Designing a minibinder for a YbaB/EbfC family nucleoid-associated protein

The target, a YbaB/EbfC family nucleoid-associated protein: MLDKFKQVYQLQKKAKEIQKELKNTEVEAKSADLMVKVILTADQKIKSVEINEALLNPSQKKELEEKLVRVLQEGMSRVQAVAAEKTKSLMGDLGINIPGI

The starting binder, 70 residues long: SSLVNQFFIPFIRAQAELVREIRGGDEDLREIAREVFRERLEDDREFFRDDDDEELQRALDELEEVLDEL

Predicted starting complex, target first:
């Protein structure tokens, strides 16, 4: 009973560390022509969008929209992979057996 | 559904199980558990606020329910 409580408490400390690391881990995605860049954090949040001035005119509205969607989709896919790898790495440091992990 | 959720779901359920085990026990232990697990619950609610994983949200709901009864 006391040993299980200590294990849960240690896991709570690790869970806080994992969430903090995910929030502080940035993932970048860029369009092929480098004109659209997004920065996401590994907790699946969008941090910033940068758009080259050359795309800021009415004639290129559709191109910008299409590139942004593609870059965001790629960014979200990369974020999921990075978050999974970071979580796995941090869990490996713990050495505690958790059911389902 | 992600690997992150696969870690947190069983951990949240283990907390709820522990809260159930101590419900009739030592008042000092219950108070510590109440404070520690509520802080963890609040952190998880914020971290997963946009996550639509039903199993994850049910696990959080279950933990909150047992803490409310503690």
């Amino acid at each position: 009973m006391l040993d299980k409580f200590k294990q849960v408490y240690q896991l709570q400390k690790k869970a806080k560390e994992i969430q903090k690391e995910l929030k502080n881990t940035e993932v970048e995605a860029k369009s092929a022509d480098l004109m659209v860049k997004v920065i996401l954090t590994a907790d699946q949040k969008i941090k910033s969008v940068e758009i080259n001035e050359a795309l800021l005119n009415p004639s290129q509205k559709k191109e910008l929209e299409e590139k942004l969607v593609r870059v965001l989709q790629e960014g979200m896919s990369r974020v999921q992979a990075v978050a999974a790898e970071k979580t796995k790495s941090l869990m490996g440091d713990l050495g505690i057996n958790i059911p389902g992990i | 559904s992600s690997l992150v959720n696969q870690f947190f779901i069983p951990f949240i359920r283990a907390q709820a199980e522990l809260v159930r085990e101590i419900r009739g026990g030592d008042e000092d232990l219950r108070e510590i558990a109440r404070e520690v697990f509520r802080e963890r619950l609040e952190d998880d609610r914020e971290f997963f606020r946009d996550d639509d994983d039903e199993e994850l949200q049910r696990a959080l709901d279950e933990l909150e329910e047992v803490l409310d009864e503690l």

Every structure here is a computer model, and every effect on binding is predicted from those models rather than measured.

Is binding predicted to be tighter or looser after the binder substitutions V4P and F11T? Much looser. In the starting design, V4 touches target A83, and F11 lies against target L11, Q12 and A15. The candidate cannot be placed reliably on the target. Threonine probably covers too little of the surface the ring occupied, though the two changes are not separated. The start remains the incumbent, the best design so far.

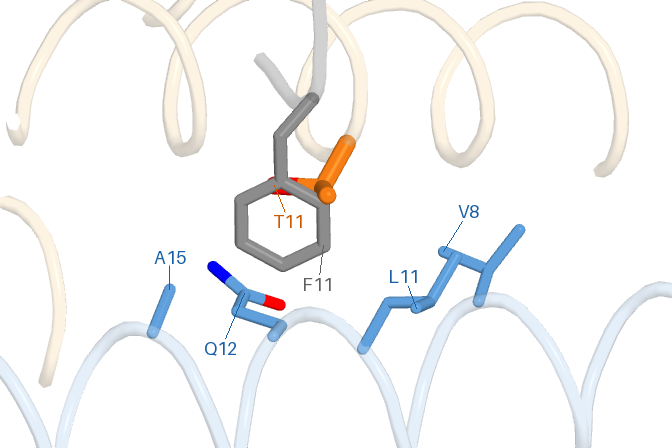
F11T near target V8, L11, Q12 and A15, with the old side chain gray, the new one orange and target residues blue. Dashes in these pictures mark polar contacts in a single prediction; the description keeps to bonds found in a majority of the models.

True or false: relative to the incumbent, P10Y with R40F is predicted to favor binding. True. Y10 keeps proline's contacts with target I98 and P99. F40 gives up arginine's hydrogen bond to target Q19 and its contact with A15, and rests against Y9, Q12 and K16. Binder E17 also gains a salt bridge to target K4. The rings may bury more surface, but either could be responsible. Both are carried forward.

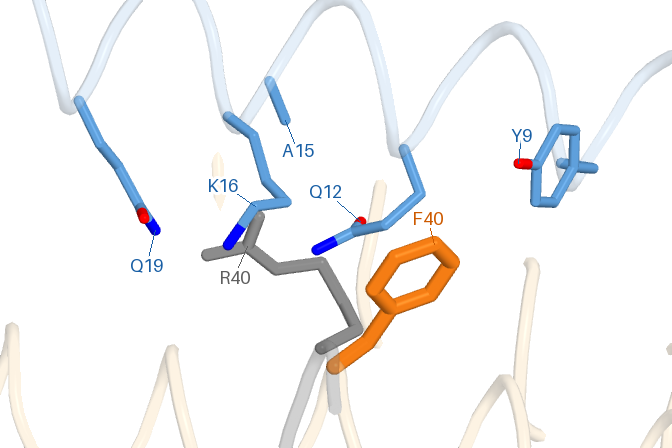
R40F with target Y9, Q12, A15, K16 and Q19.

What is the expected outcome of F7H with F47I, relative to the new incumbent? Binding is likely to be severely impaired. F7 sits among target T87, M91 and I98, while F47 spans target Q19, L22, K23 and D43. No dependable complex emerges to show new contacts. A polar ring at one site and a shorter, branched side chain at the other plausibly weaken both patches.

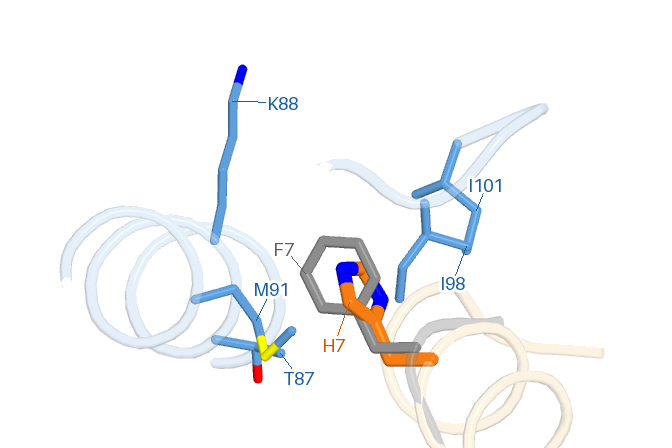
F7H with target T87, K88, M91, I98 and I101.

If we swap in F7Y and F47Q, does the modelled binder hold the target any differently? Yes, it loses much of its hold. Y7 keeps the same target neighbors as phenylalanine. Q47 hydrogen-bonds to target K16 and still touches Q19, but leaves L22, K23 and D43. That points to position 47, where a hydrogen bond seems a poor exchange for a broad ring.

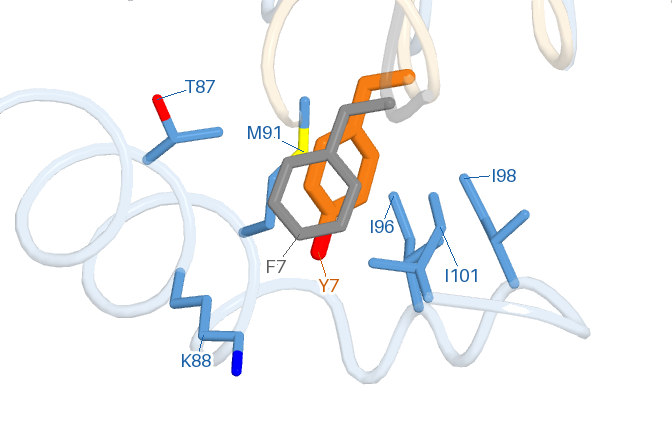
F7Y with target T87, K88, M91, I96, I98 and I101.

What is the predicted binding outcome of V4I with L29E? A reduction. I4 keeps target A83 and reaches L22 as well, but E29 loses leucine's contact with target F5. A carboxylate is a poor partner for that nonpolar ring, which may outweigh anything isoleucine adds.

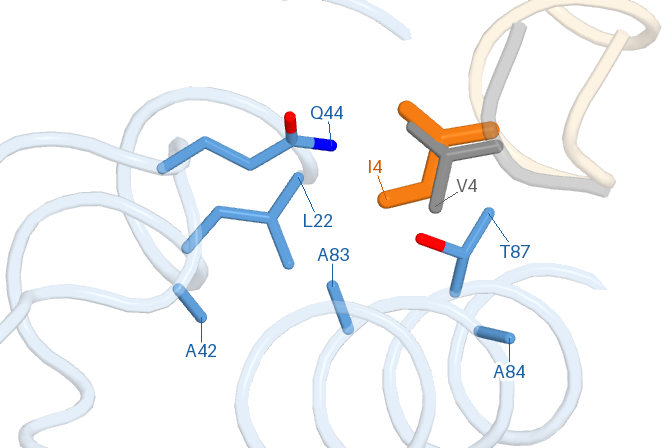
V4I with target L22, A83, A84 and T87.

Do Q6L, F8H, D43Q and R49D together make predicted binding tighter or looser? Far looser. In the incumbent, Q6 touches target I101, F8 covers target A15, I18 and Q19, and binder D43 forms a salt bridge with target K16. R49D removes a positive charge near target K45, which ought to help, yet the model finds no convincing arrangement. Losing the F8 ring or the salt bridge could be the cause.

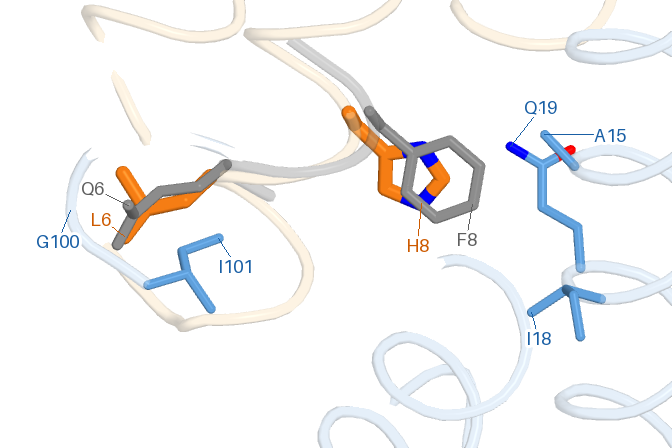
F8H and Q6L with target A15, I18, Q19, G100 and I101.

True or false: V4L, A14L, E17M and E21S together should favor binding in the model. False; they strongly disfavor it. V4 meets target A83, A14 only grazes target V8, and both glutamates pair with target K4. The candidate's position is too uncertain to read contacts from. It removes both charged partners of K4, and the larger leucines might also crowd the interface.

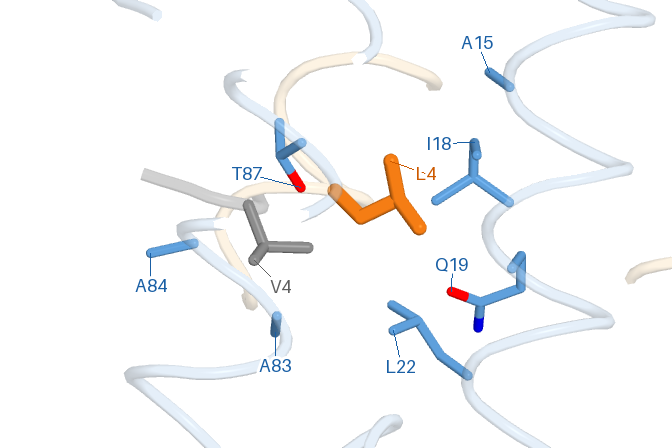
V4L with target A15, I18, Q19, L22, A83, A84 and T87.

How is Q6L with E21Q expected to compare with the incumbent? Binding is likely impaired. L6 touches target I101 just as glutamine did. Q21 meets target M1 and hydrogen-bonds to K4, but its salt bridge is gone, and so is the one from binder E17. A neutral amide apparently serves this lysine less well than a negative charge.

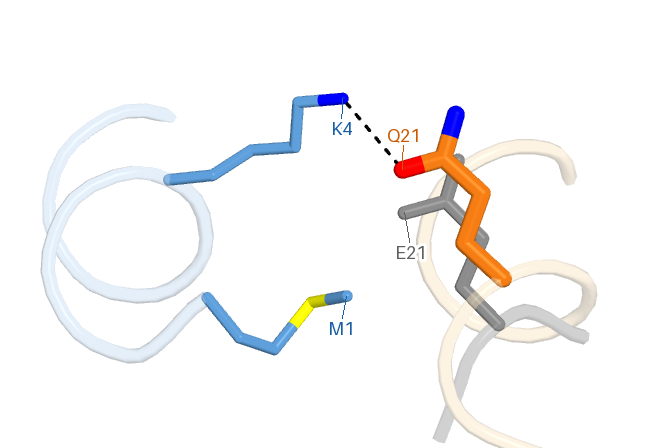
E21Q with target M1 and K4.

With V4E, A33Y, D44Q and F47M swapped in, does the predicted hold change? Yes, it weakens greatly. The candidate puts a charge where V4 met target A83, and a large ring where A33 just reached target F5. It also alters D44, which hydrogen-bonds to target Q12 and Q19, and removes the F47 ring. Without a trustworthy model of the complex, the blame cannot be divided.

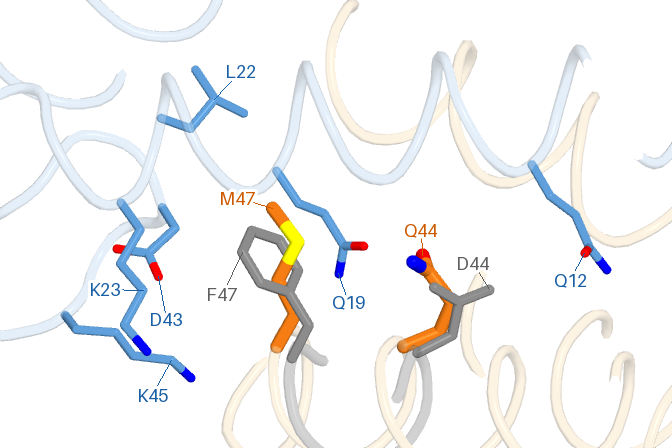
F47M and D44Q with target Q12, Q19, L22, K23, D43 and K45.

What do L3V, V4P, F7Y and E17D do to predicted binding? They improve it. V3 keeps target A84 and trades I101 for K88. P4 adds target L22 and T87 to A83, and Y7 adds target I101. The shorter D17 loses its salt bridge to target K4, although E21 keeps its own. Proline is often tolerated in a helix's first turn, and may fit snugly here. V4P and F7Y each appeared in a losing candidate, so their partners evidently matter. All four are carried forward.

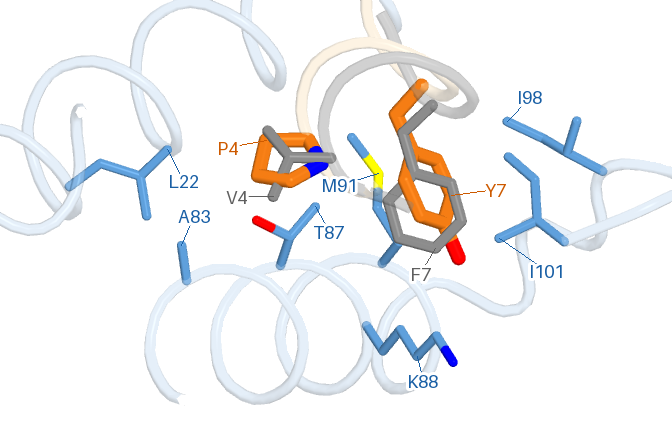
F7Y and V4P with target L22, A83, T87, K88, M91, I98 and I101.

Tighter or looser, by prediction, after F37H and F47V? Much looser. F37 touches target F5 and V8, whereas H37 keeps only F5. V47 meets target Q19, as F47 does in this incumbent. The contact changes are modest for so large a drop, though less buried nonpolar surface is a plausible contributor.

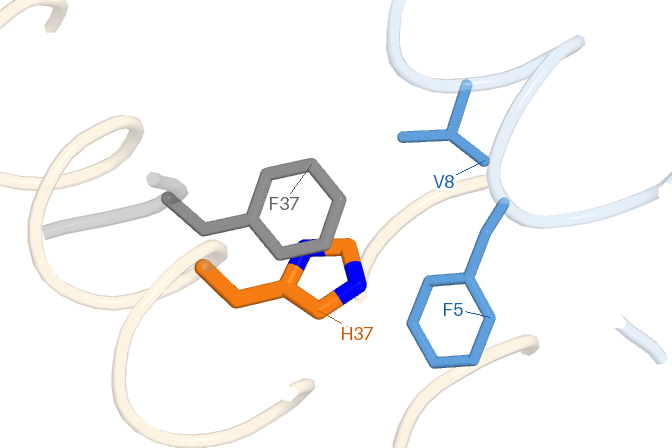
F37H with target F5 and V8.

True or false: the model favors F8Q, Y10M and I32L over the incumbent. False; predicted binding falls sharply. Q8 hydrogen-bonds to target Q12 but abandons A15, I18 and Q19. M10 retains target I98, while L32 leaves target F5 and only brushes L2. Uncovering the patch beneath F8 looks the likeliest cost.

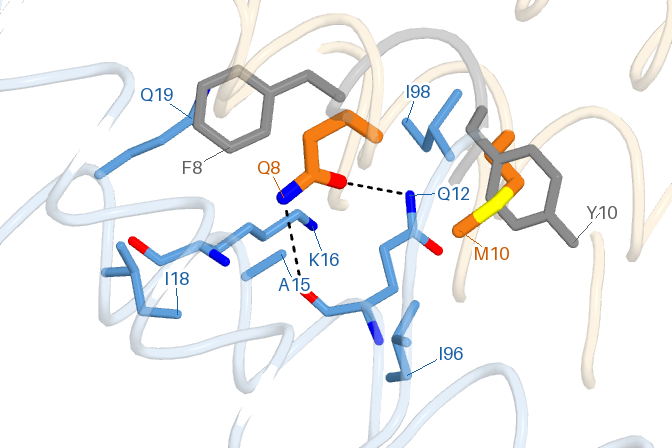
F8Q and Y10M with target Q12, A15, K16, I18, Q19, I96 and I98.

What outcome should we expect from L29T with D50E? Binding is likely weaker than the incumbent's. T29 loses leucine's contact with target F5, while E50, like the aspartate before it, sits at the fringe of target K45. As with L29E, a polar residue seems unable to replace leucine against that ring.

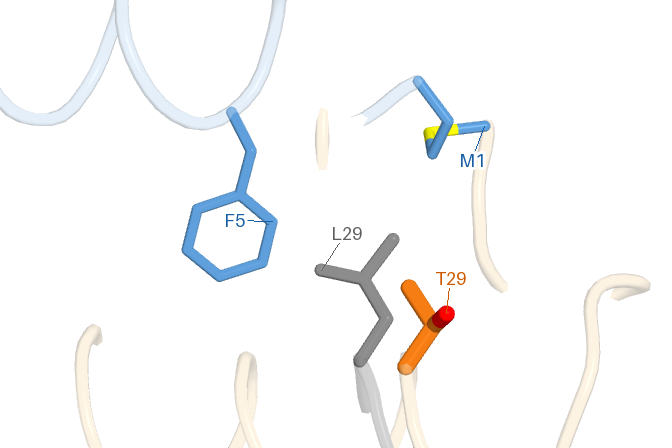
L29T with target M1 and F5.

Does swapping in F8H and E21Q change the computed grip? Yes, it loosens greatly. H8 hydrogen-bonds to target Q12 and Q19 and touches A15 and K16, but no longer reaches I18. Q21 loses the salt bridge to target K4 and scarcely meets M1. The new hydrogen bonds apparently cannot repay the lost nonpolar contact and charge pair.

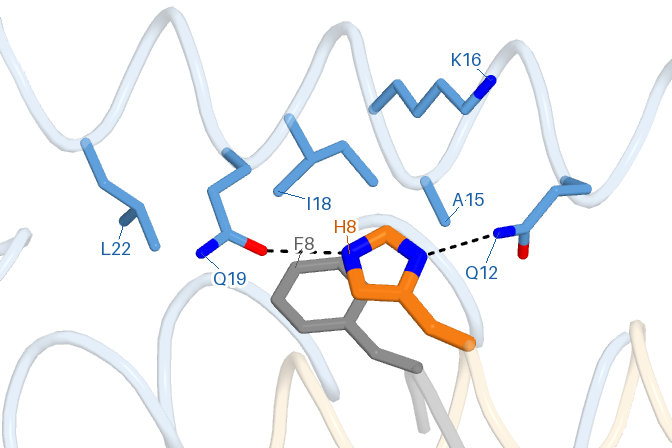
F8H with target Q12, A15, K16, I18, Q19 and L22.

What is the predicted result of P4L, F8R, A33V and F40N? A large reduction. In the incumbent, P4 fits against target L22, A83 and T87, A33 against target F5, and F40 against target Y9, Q12 and K13. The candidate has no reliable placement. Putting arginine over target A15 and I18 in place of F8 is one likely problem among several.

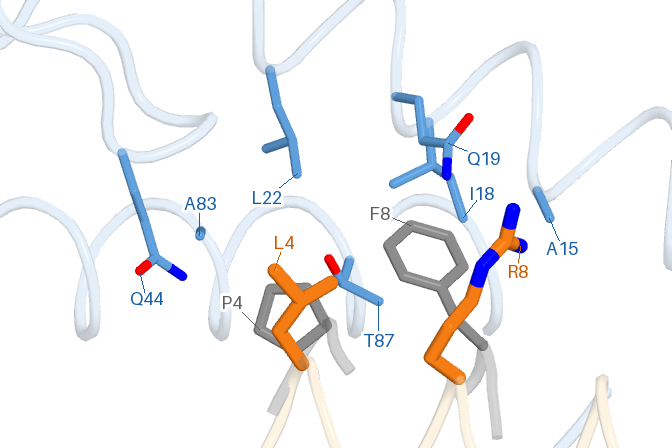
P4L and F8R with target A15, I18, Q19, L22, A83 and T87.

Is modelled binding tighter or looser with Y7M, Y10L and E21Q? Far looser. Y7 lies among target T87, M91, I98 and I101, Y10 adjoins target I98, and E21 pairs with target K4. The model cannot settle on a complex. Both rings are replaced by nonpolar residues, so shape may matter as well as hydrophobicity, but the missing charge clouds that inference.

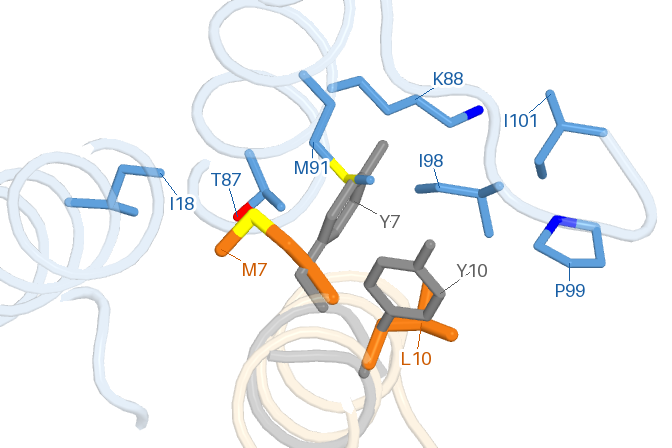
Y7M and Y10L with target I18, T87, K88, M91, I98, P99 and I101.

True or false: P4V with F40N is expected to favor binding. False; it is expected to disfavor it. V4 keeps target L22 and A83 but loses T87. N40 keeps target Q12 but loses Y9 and K13. Binder D43 gains a salt bridge to target K16, apparently too little to offset the reduced coverage.

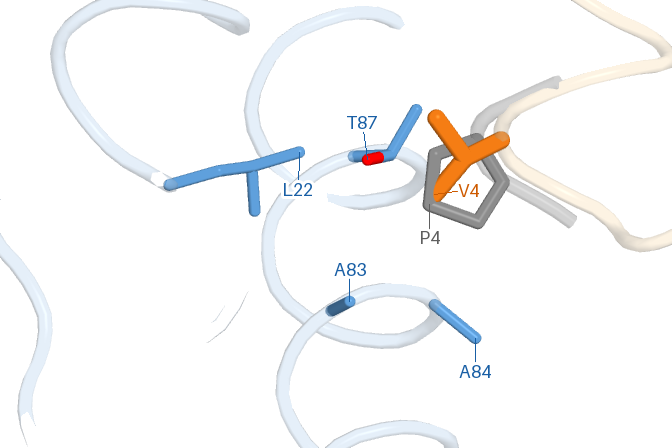
P4V with target L22, A83, A84 and T87.

How should Y7F, I32M and V36S fare against the incumbent? Binding is likely improved. F7 keeps target M91 and I98, and exchanges T87 and I101 for L11, K14, A15 and I18. Binder V3 picks up target T87 and I101, and Y10 gains target L11. M32 loses target F5, while S36 loses target F5 and Y9 and only skims Q12. Without its hydroxyl, the ring may settle better between nonpolar residues, though no candidate tests this alone. All three are kept.

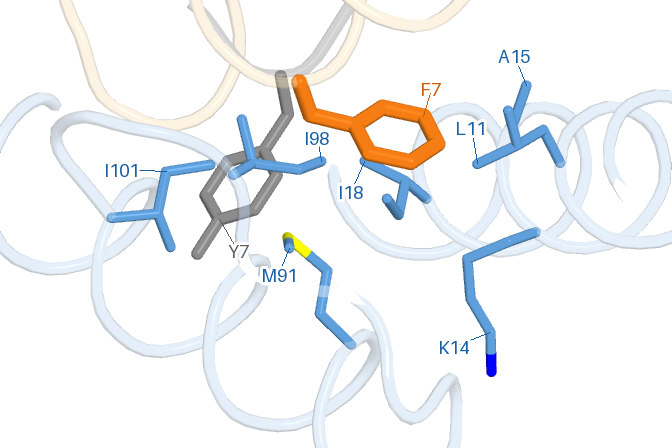
Y7F with target L11, K14, A15, I18, M91, I98 and I101.

This last incumbent is the best overall, with a confidently modelled interface and far better predicted binding than the start. Its net substitutions are L3V, V4P, P10Y, E17D, I32M, V36S and R40F.

The final binder: SSVPNQFFIYFIRAQADLVREIRGGDEDLREMARESFREFLEDDREFFRDDDDEELQRALDELEEVLDEL

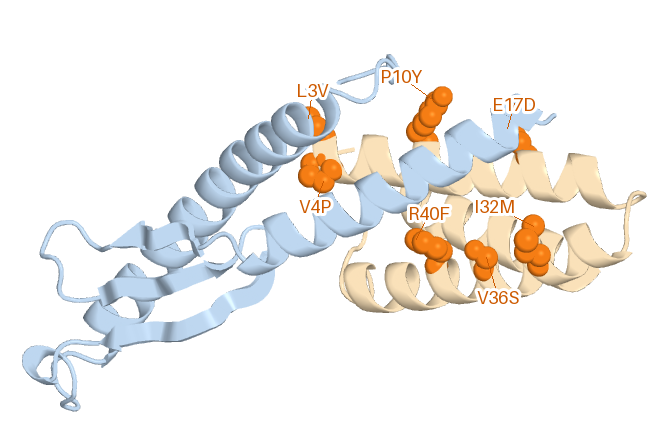
The final complex, with the target pale blue, the binder pale orange and side chains that differ from the start as orange spheres.

The predictions favor an aromatic face on the binder's first helix. F7, F8 and F11 cover target L11, A15 and I18, with F7 and Y10 also reaching target I98. Position 7 accepts phenylalanine or tyrosine, and the compact V3 and P4 suit the surface around target A83 and A84. On the second helix, the favored residues are L29 against target F5, F37 against V8, F40 against Q12 and K16, and F47 against Q19 and L22. Acidic residues line the edges: binder E21 pairs with target K4, binder D43 with target K16 and binder D50 with target K45, while binder D44 hydrogen-bonds to target Q19.

The predictions argue against polar residues at binder positions 8 and 29, even ones that add hydrogen bonds at 8, and against removing the F47 ring or the E21 charge. Positions 17, 32 and 36 appear more forgiving. Because every candidate combines substitutions, these preferences are inferences, best supported where different candidates agree.